Interviewer: How does a small binder grip a mostly helical surface where charged and polar side chains surround a few hydrophobic ones? That is the problem posed by this hemerythrin-like metal-binding domain-containing protein from Halobacteroidaceae.

The target sequence is: MTVNWNQGLELGIKKIDQQHRAFFEERDKFVTACTQLLKKERDSEINREKIAEVFYFLTDYFKTHFSDEEQLLQEKEYSYYEEHKQRHQKFIKEVQQIKYEFLQTDEINIELVHQLKDKITNWFVNHIAKEDKKIANHL

The starting minibinder, 63 residues long, is: MSAWELYDLQINALYREYRRELREARRRGDKEREFALKSHFLRESGRLYDAFMIAIDAEMAAQ

A model of the two together, with the target as the first chain:
Amino acid sequence: MTVNWNQGLELGIKKIDQQHRAFFEERDKFVTACTQLLKKERDSEINREKIAEVFYFLTDYFKTHFSDEEQLLQEKEYSYYEEHKQRHQKFIKEVQQIKYEFLQTDEINIELVHQLKDKITNWFVNHIAKEDKKIANHL
Amino acid sequence: MSAWELYDLQINALYREYRRELREARRRGDKEREFALKSHFLRESGRLYDAFMIAIDAEMAAQ
């Protein structure tokens, strides 16, 4: 399921809401960049290299975002900090599984890009709806 | 260094070198080299991935 940023995802914590909104902007840039590369480049090797570079950017984004969020929760002495951090670690594990499967694939097309986008988006939206709203209720 | 950070460093370096060498082999038309490179990459990436999964599970259990 593809979801765009909307006010229903806001937690009321300015720094976290800005980072969550930035995820959707970066996701859209990723899809646009990959789509343009696939339209311009017919050589599957060149396309694969450039898409892999964008995929590296996306996975690094989650590491940075989660680290920033975890630092904020630690500074605020959030009661469920360890539980929340563990959920981030579980997601990173799942993202790395997706990356591993991508790196094993010889052929990349626009359908694969959208499947990856949808899988990551669905997880992130669920994380906001379930876990980050719990933060807002307890801070 | 976390399991995630170590794995990311290792797999990115392995993949980058693999693609660089694969491009060169394809430019030469060296099909035997292409097959050897892919076989090596699949083996080493699998080893790194398995080690990562063990390490991150251990980190999660320690919390």

Designer: Every structure and outcome here is computed, not measured. Each variant is compared with the template, the best design so far. Binder positions 4 to 26 lie in its first helix, and 32 to 60 in its second.

Interviewer: Take Glu32Arg, Lys38Arg and Tyr49Met. Glu32 has no steady contact, Lys38 pairs with target Asp106, and Tyr49 lies against target Gln97 and Tyr100. Do these raise, lower or preserve binding?

Designer: They lower it in the prediction. Arg32 stays clear, and Arg38 keeps the salt bridge and adds a hydrogen bond to the backbone of target Gln104. Met49 loses Gln97, perhaps for lack of a broad ring, and binder Met60 loses target Gln86 and Lys90.

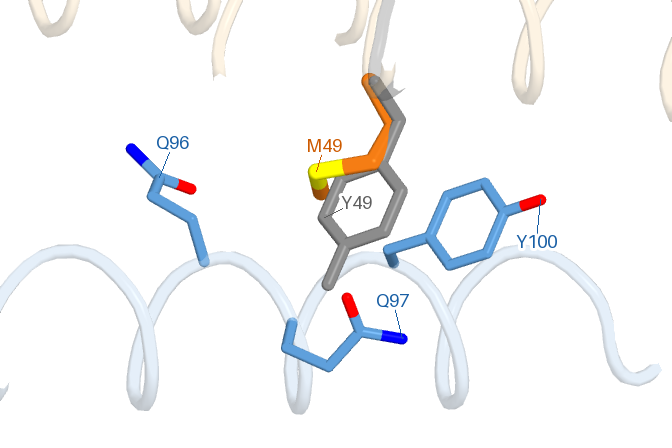
Tyr49Met near target Gln96, Gln97 and Tyr100, with the old side chain gray, the new one orange and target residues blue. In every panel, a dashed line is a polar contact in that particular model; only those that persist from model to model count as bonds in the text.

Interviewer: In Asp8His, Arg19Gln and Met60Val, the old residues pair with target Lys99, pair with target Glu45, and touch target Gln86, Gln89 and Lys90, respectively. A step backward?

Designer: Yes, predicted binding worsens greatly, and no reliable pose emerges. Removing charged partners from both Lys99 and Glu45 is a plausible cause.

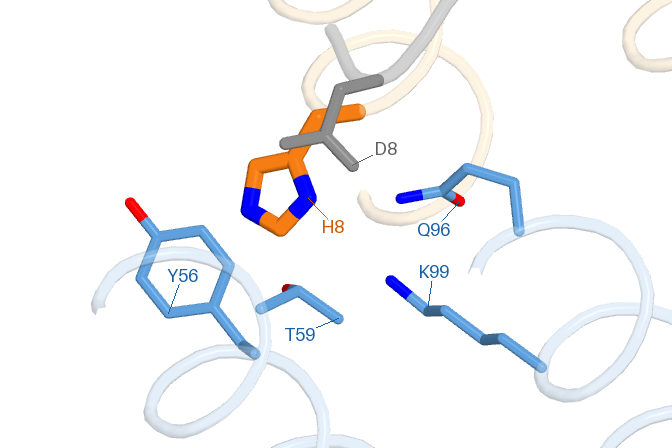
Asp8His near target Tyr56, Thr59, Gln96 and Lys99.

Interviewer: Rank Arg26Met with Ile56Val against the template. Arg26 forms a salt bridge with target Glu45, and Ile56 rests on target Lys93.

Designer: The template is predicted to bind far more strongly, and the variant cannot be placed with confidence. Methionine lacks the charge and valine has less reach, so either could matter.

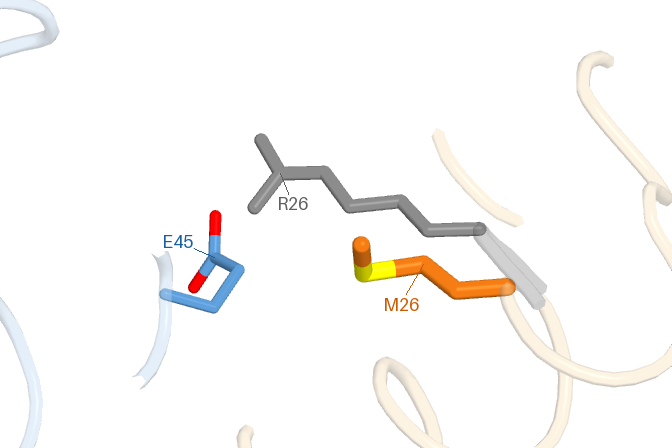
Arg26Met near target Glu45.

Interviewer: Do Tyr15Trp, Leu42Tyr and Met60Gln weaken or strengthen the association? Tyr15 hydrogen-bonds to target Arg48 and touches Ala52 and Leu103, Leu42 meets target Gln104, and Met60 lies along target Gln89.

Designer: They weaken it sharply in the model, leaving no dependable pose. The larger rings may crowd the interface, and tryptophan lacks tyrosine's hydroxyl.

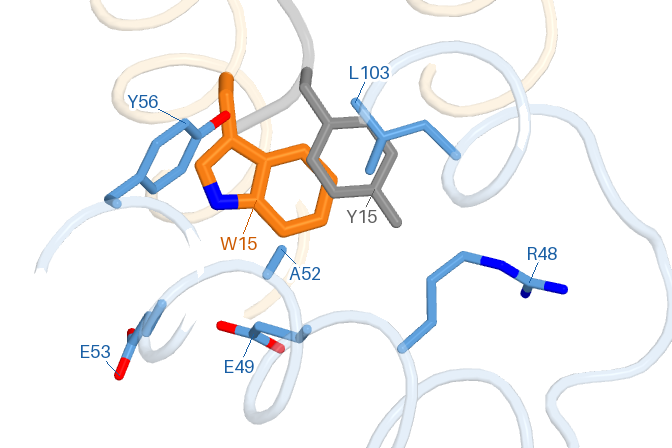
Tyr15Trp near target Arg48, Ala52, Tyr56 and Leu103.

Interviewer: Now Asn12Asp, Lys38Arg and Phe52Tyr. Asn12 touches target Tyr56 and hydrogen-bonds to Lys99, Lys38 pairs with target Asp106, and Phe52 rests on target Gln96. Does binding rise, fall or hold?

Designer: It is predicted to rise, and this becomes the template. Asp12 keeps Tyr56 and turns the hydrogen bond into a salt bridge, so Lys99 now pairs with both binder Asp8 and Asp12. Arg38 again adds the Gln104 backbone, Tyr52 keeps Gln96, and binder Tyr18 gains a hydrogen bond to Asp106. Better charge matching probably helps, but no substitution is isolated, and Arg38 also appeared in a losing variant.

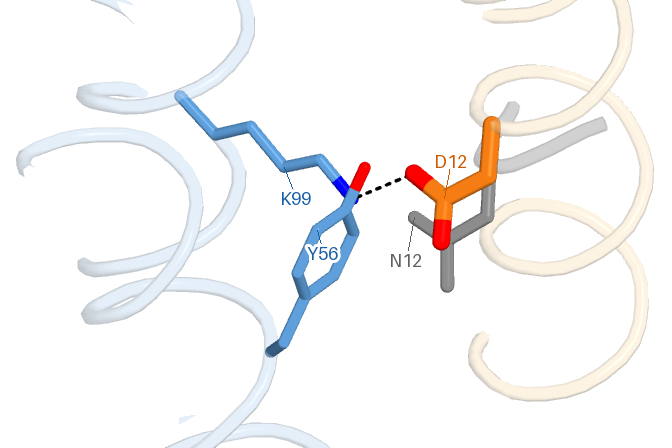
Asn12Asp near target Tyr56 and Lys99.

Interviewer: Would Asp8Glu with Asp57Glu be a step backward? In this template, Asp8 hydrogen-bonds to target Thr59 and Gln96 and pairs with Lys99, while Asp57 pairs with target Lys93.

Designer: Yes, a long one, by the prediction. Both salt bridges survive, but Glu8 loses Thr59. The extra methylene may carry the carboxylate out of position, suggesting that charge alone is not enough.

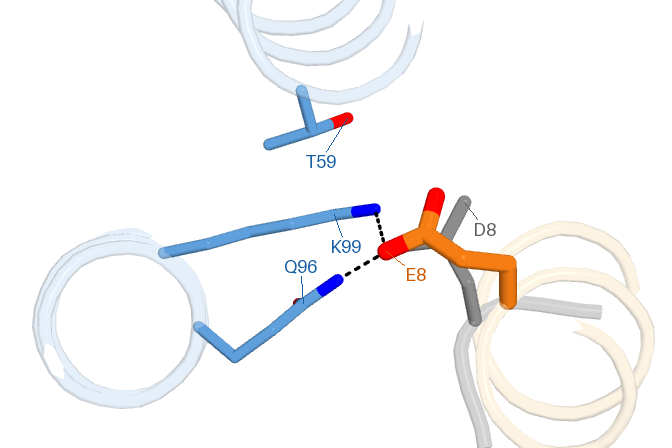
Asp8Glu near target Thr59, Gln96 and Lys99.

Interviewer: Asp8Ser alters that same partner of Thr59, Gln96 and Lys99, and Glu32Arg changes a residue with no steady contact. Which binds more strongly, variant or template?

Designer: The template, by a wide computed margin, and the variant has no trustworthy pose. Serine is short and neutral, so it probably cannot serve aspartate's partners.

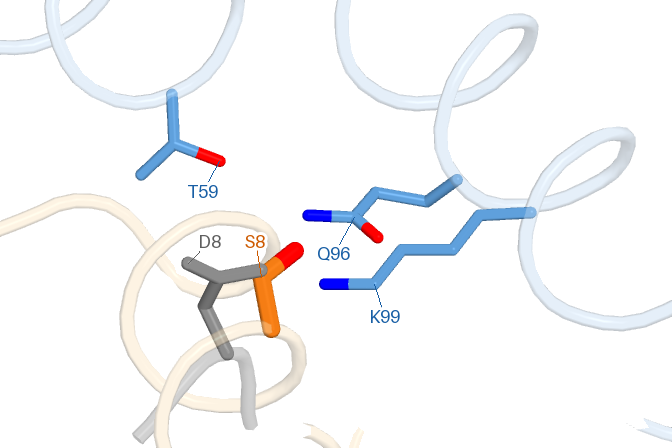
Asp8Ser, laid onto the template's pose, near target Thr59, Gln96 and Lys99.

Interviewer: Ile11 lies against target Leu103, and Ser45 only grazes target Tyr100 and Gln104. Do Ile11Leu and Ser45Thr weaken or strengthen the association?

Designer: They weaken it greatly in the prediction. Yet Leu11 adds contact with target Lys99, and Thr45 hydrogen-bonds to Gln104. Binder Arg19 loses its salt bridge to target Glu45, but the contacts do not readily explain so large a drop.

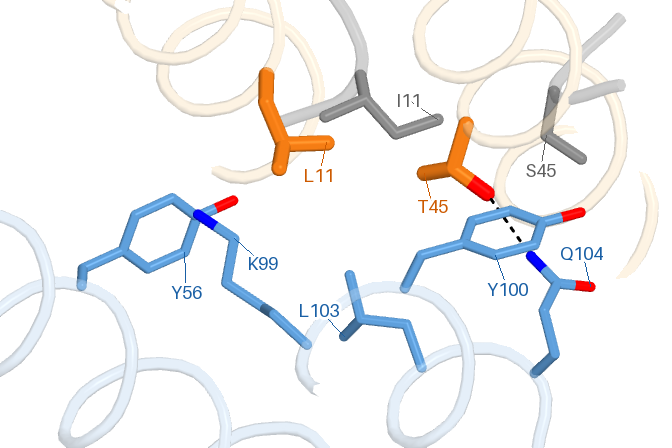
Ile11Leu and Ser45Thr near target Lys99, Tyr100, Leu103 and Gln104.

Interviewer: What do Asp12Ser and Met60Phe do to binding? Asp12 touches target Tyr56 and pairs with Lys99, and Met60 rests on target Gln89.

Designer: They lower it steeply, as modelled. Phe60 reaches target Lys93 as well as Gln89, but Ser12 keeps only Tyr56, and binder Asp8 loses its hydrogen bond to target Gln96. The polar network around Lys99 seems to loosen.

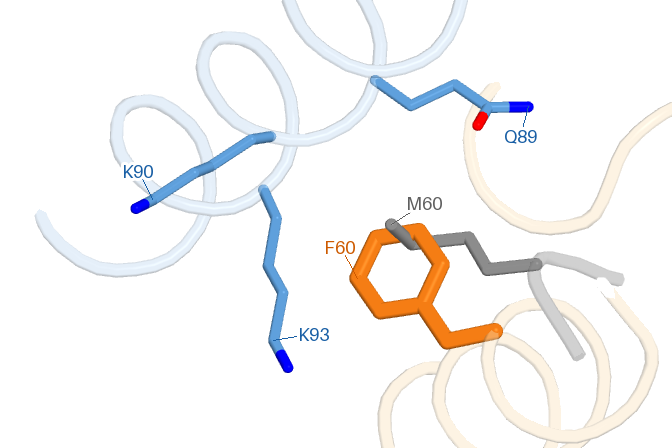
Met60Phe near target Gln89, Lys90 and Lys93.

Interviewer: Are Trp4Tyr, Tyr7Phe and Ile56Trp a step backward? Trp4 covers target Thr59, Phe62, Lys63 and Ile92, Tyr7 touches target Gln96, and Ile56 now has no steady contact.

Designer: Yes, predicted binding worsens. Tyr4 gains Gln96 but loses Thr59 and Phe62, and Phe7 adds target Tyr100. Trp56 reaches target Lys93, while binder Asp57 loses its salt bridge there. The smaller ring at position 4 may fill its patch less well.

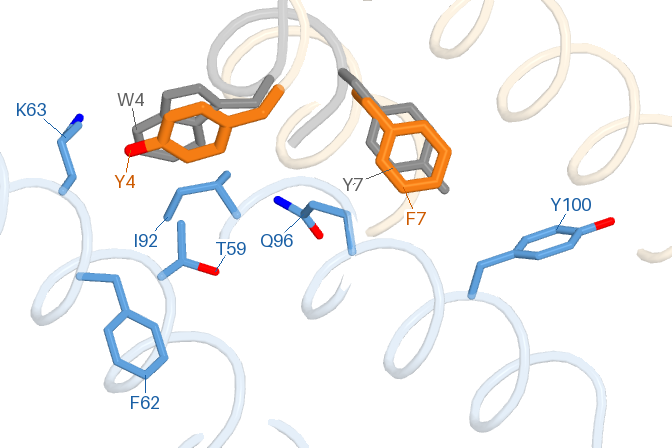
Trp4Tyr and Tyr7Phe near target Thr59, Phe62, Lys63, Ile92, Gln96 and Tyr100.

Interviewer: Rank Asp12Trp with Met60Thr against the template, where Asp12 meets target Tyr56 and Lys99, and Met60 meets target Gln89.

Designer: The template is expected to bind more strongly. Trp12 spreads over target Ala52, Phe55, Tyr56 and Lys99 but forms no salt bridge, and Thr60 loses touch. The added packing apparently does not repay those losses.

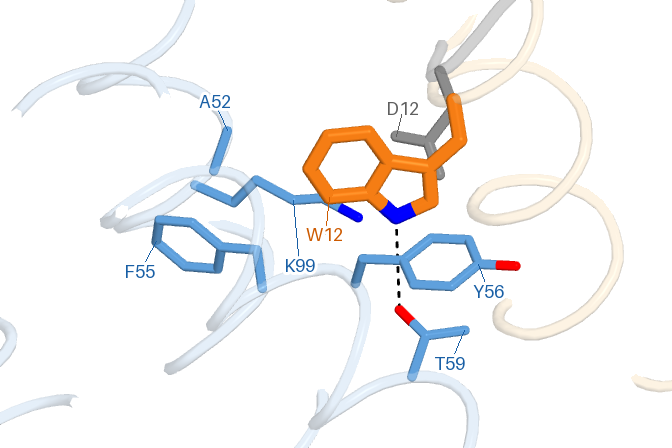
Asp12Trp near target Ala52, Phe55, Tyr56 and Lys99.

Interviewer: Consider Arg38Trp, His40Tyr and Leu42Lys. Arg38 holds target Asp106 and the Gln104 backbone, His40 has no steady contact, and Leu42 touches Gln104. Weaker or stronger?

Designer: Weaker, in the model. Trp38 lies against target Arg48 and residues 104 to 106, with a hydrogen bond to Asp106 replacing the salt bridge. Lys42 adds a backbone hydrogen bond with Gln104, and Tyr40 stays clear. Binder Tyr15 and Tyr18 lose their hydrogen bonds, so bulk may be displacing useful polar contacts.

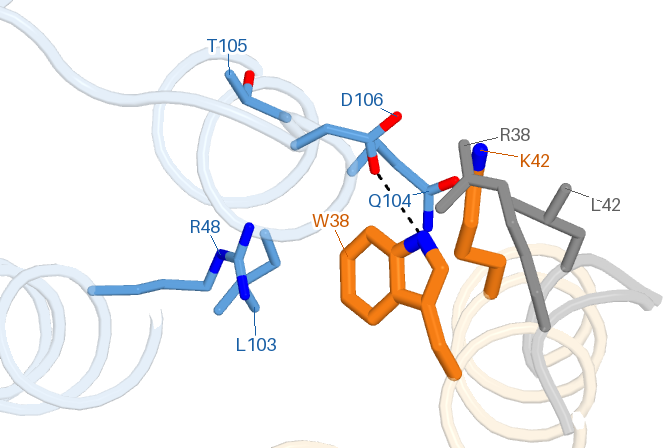
Arg38Trp and Leu42Lys near target Arg48, Gln104, Thr105 and Asp106.

Interviewer: Tyr15 meets target Arg48 and Leu103, and Arg19 pairs with target Glu45 and Asp106, though it sits near the like charge of Arg48. Do Tyr15Glu and Arg19Tyr raise, lower or preserve binding?

Designer: They lower predicted binding drastically, and no convincing pose remains. Any relief of repulsion is probably outweighed by losing the salt bridges and the ring against Leu103.

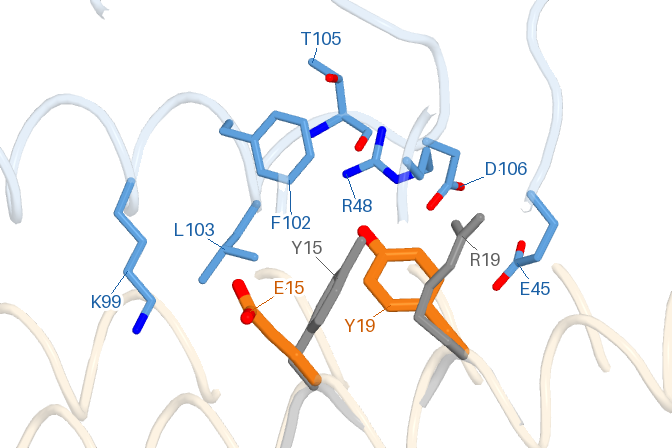
Arg19Tyr and Tyr15Glu, laid onto the template's pose, near target Glu45, Arg48, Leu103 and Asp106.

Interviewer: Would Asp12Thr with Tyr18Phe set the binder back? Asp12 meets target Tyr56 and Lys99, and Tyr18 hydrogen-bonds to target Asp106.

Designer: Yes, a long way in the prediction. Thr12 keeps only Tyr56, and Phe18, without a hydroxyl, has no steady contact. Binder Tyr15 and Arg38 also lose hydrogen bonds. These polar losses plausibly add up.

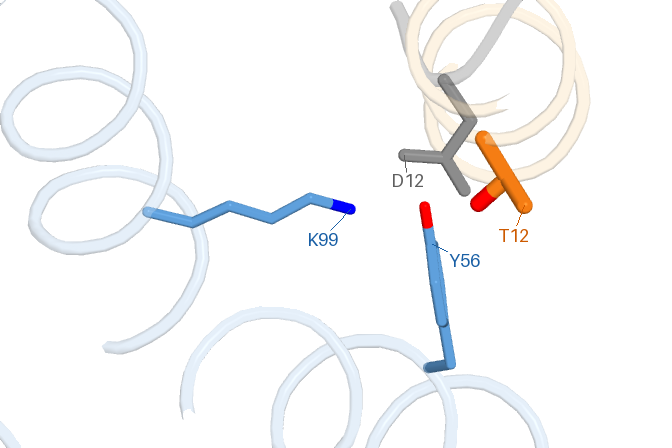
Asp12Thr near target Tyr56 and Lys99.

Interviewer: Asp12Leu replaces that same partner of Tyr56 and Lys99, and Leu22Gln changes a residue just brushing target Asp106. Variant or template?

Designer: The template has the stronger computed binding. Gln22 has no steady contact, and Leu12 touches only Tyr56. Every replacement of Asp12 so far loses the Lys99 salt bridge and falls behind, which points to the charge, although each comes with another substitution.

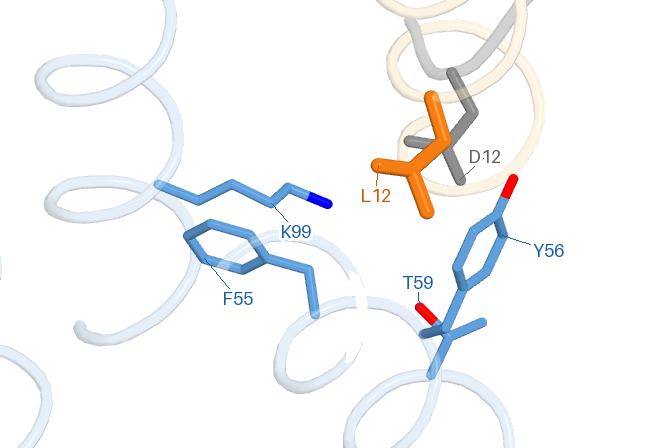
Asp12Leu near target Phe55, Tyr56, Thr59 and Lys99.

Interviewer: Do Asp8Asn, Tyr18Met and Arg26His weaken or strengthen the association? Asp8 holds target Thr59, Gln96 and Lys99, while Tyr18 and Arg26 now both engage target Asp106.

Designer: They weaken it severely in the model, with the pose left uncertain. Asparagine keeps aspartate's shape without its charge, and Asp106 probably loses partners too, so the blame cannot be divided.

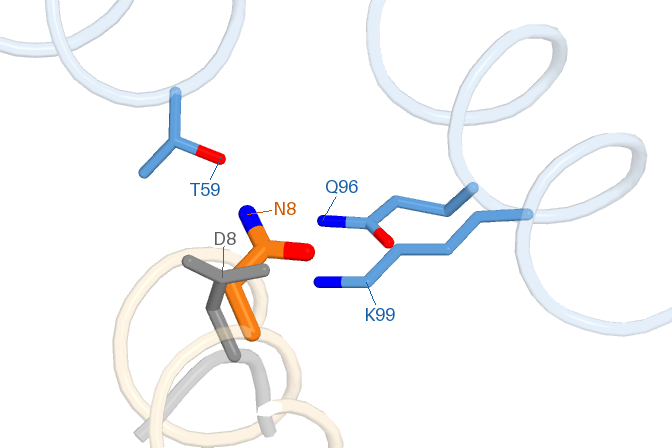
Asp8Asn, laid onto the template's pose, near target Thr59, Gln96 and Lys99.

Interviewer: Next are Arg38Lys and Ser45Glu. Arg38 holds target Asp106 and the Gln104 backbone, and Ser45 skims target Tyr100 and Gln104. Is binding raised, lowered or preserved?

Designer: Predicted binding is much lower, with no reliable placement. The starting design accommodates Lys38, so I suspect the glutamate, a longer, charged group where space may be tight.

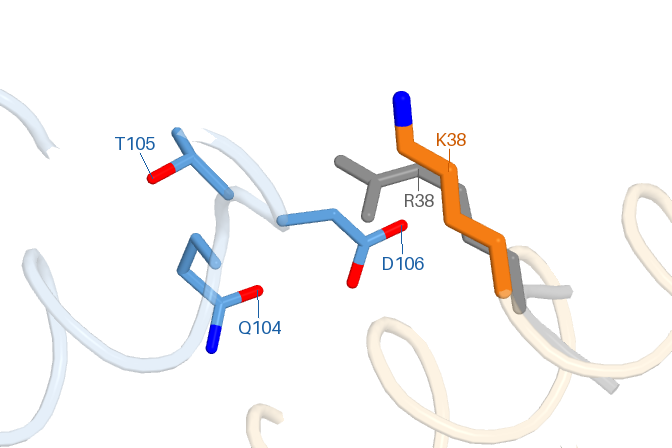
Arg38Lys, laid onto the template's pose, near target Gln104, Thr105 and Asp106.

Interviewer: Would Ala13Pro with Ile56Trp be a step backward? Neither old residue has a steady target contact.

Designer: No, a predicted step forward, and it becomes the template. Trp56 lies against target Lys93, plausibly covering its hydrocarbon stem, while binder Met53 loses that contact. Pro13 has no steady contact, but proline can bend a helix, which might explain why binder Arg16 now reaches target Tyr56 and Tyr7 leaves target Gln96. Trp56 also appeared in a losing variant, so the credit stays with the pair.

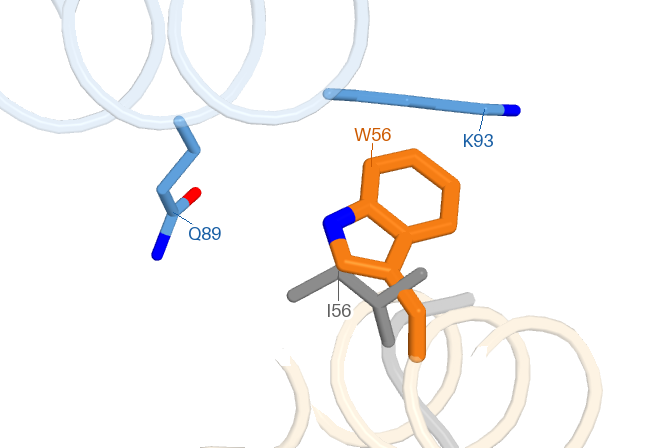
Ile56Trp near target Gln89 and Lys93.

Interviewer: Which design comes out best overall?

Designer: That one, carrying Asn12Asp, Ala13Pro, Lys38Arg, Phe52Tyr and Ile56Trp. It has a confidently modelled interface and is predicted to bind better than the start.

Its sequence is: MSAWELYDLQIDPLYREYRRELREARRRGDKEREFALRSHFLRESGRLYDAYMIAWDAEMAAQ

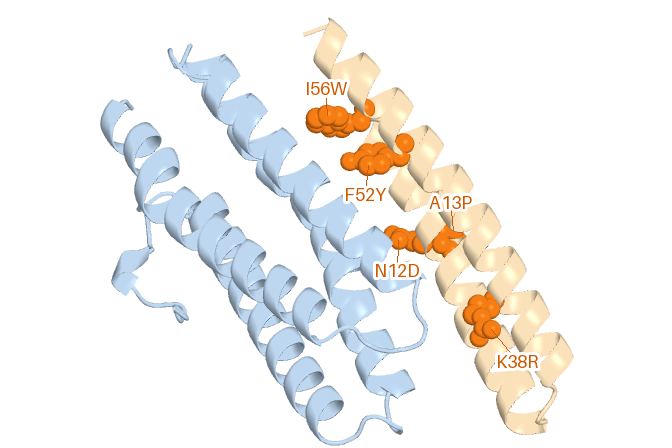
The final complex, with the target pale blue, the binder pale orange and side chains that differ from the start as orange spheres.

Interviewer: What does this target want from a binder?

Designer: The predictions favor aspartates at binder positions 8 and 12 around target Lys99, with Asp8 also hydrogen-bonding to target Thr59 and Gln96. They favor arginines at 19, 23, 26 and 38 facing the target's acidic Glu45, Glu49 and Asp106, and tyrosines at 15 and 18 for hydrogen bonds to target Arg48 and Asp106.

For packing, they favor Trp4 over target Phe62 and Ile92, Ile11 and Phe41 against target Leu103, and aromatic rings at 49, 52 and 56 along the target helix from Lys93 to Tyr100, with Trp56 accompanied by Pro13.

Since substitutions come in groups, and some positions never vary, these preferences are inferences. They argue against lengthening or neutralizing Asp8, enlarging Ser45, and trading salt bridges for bulk, even when the larger side chain touches more of the target.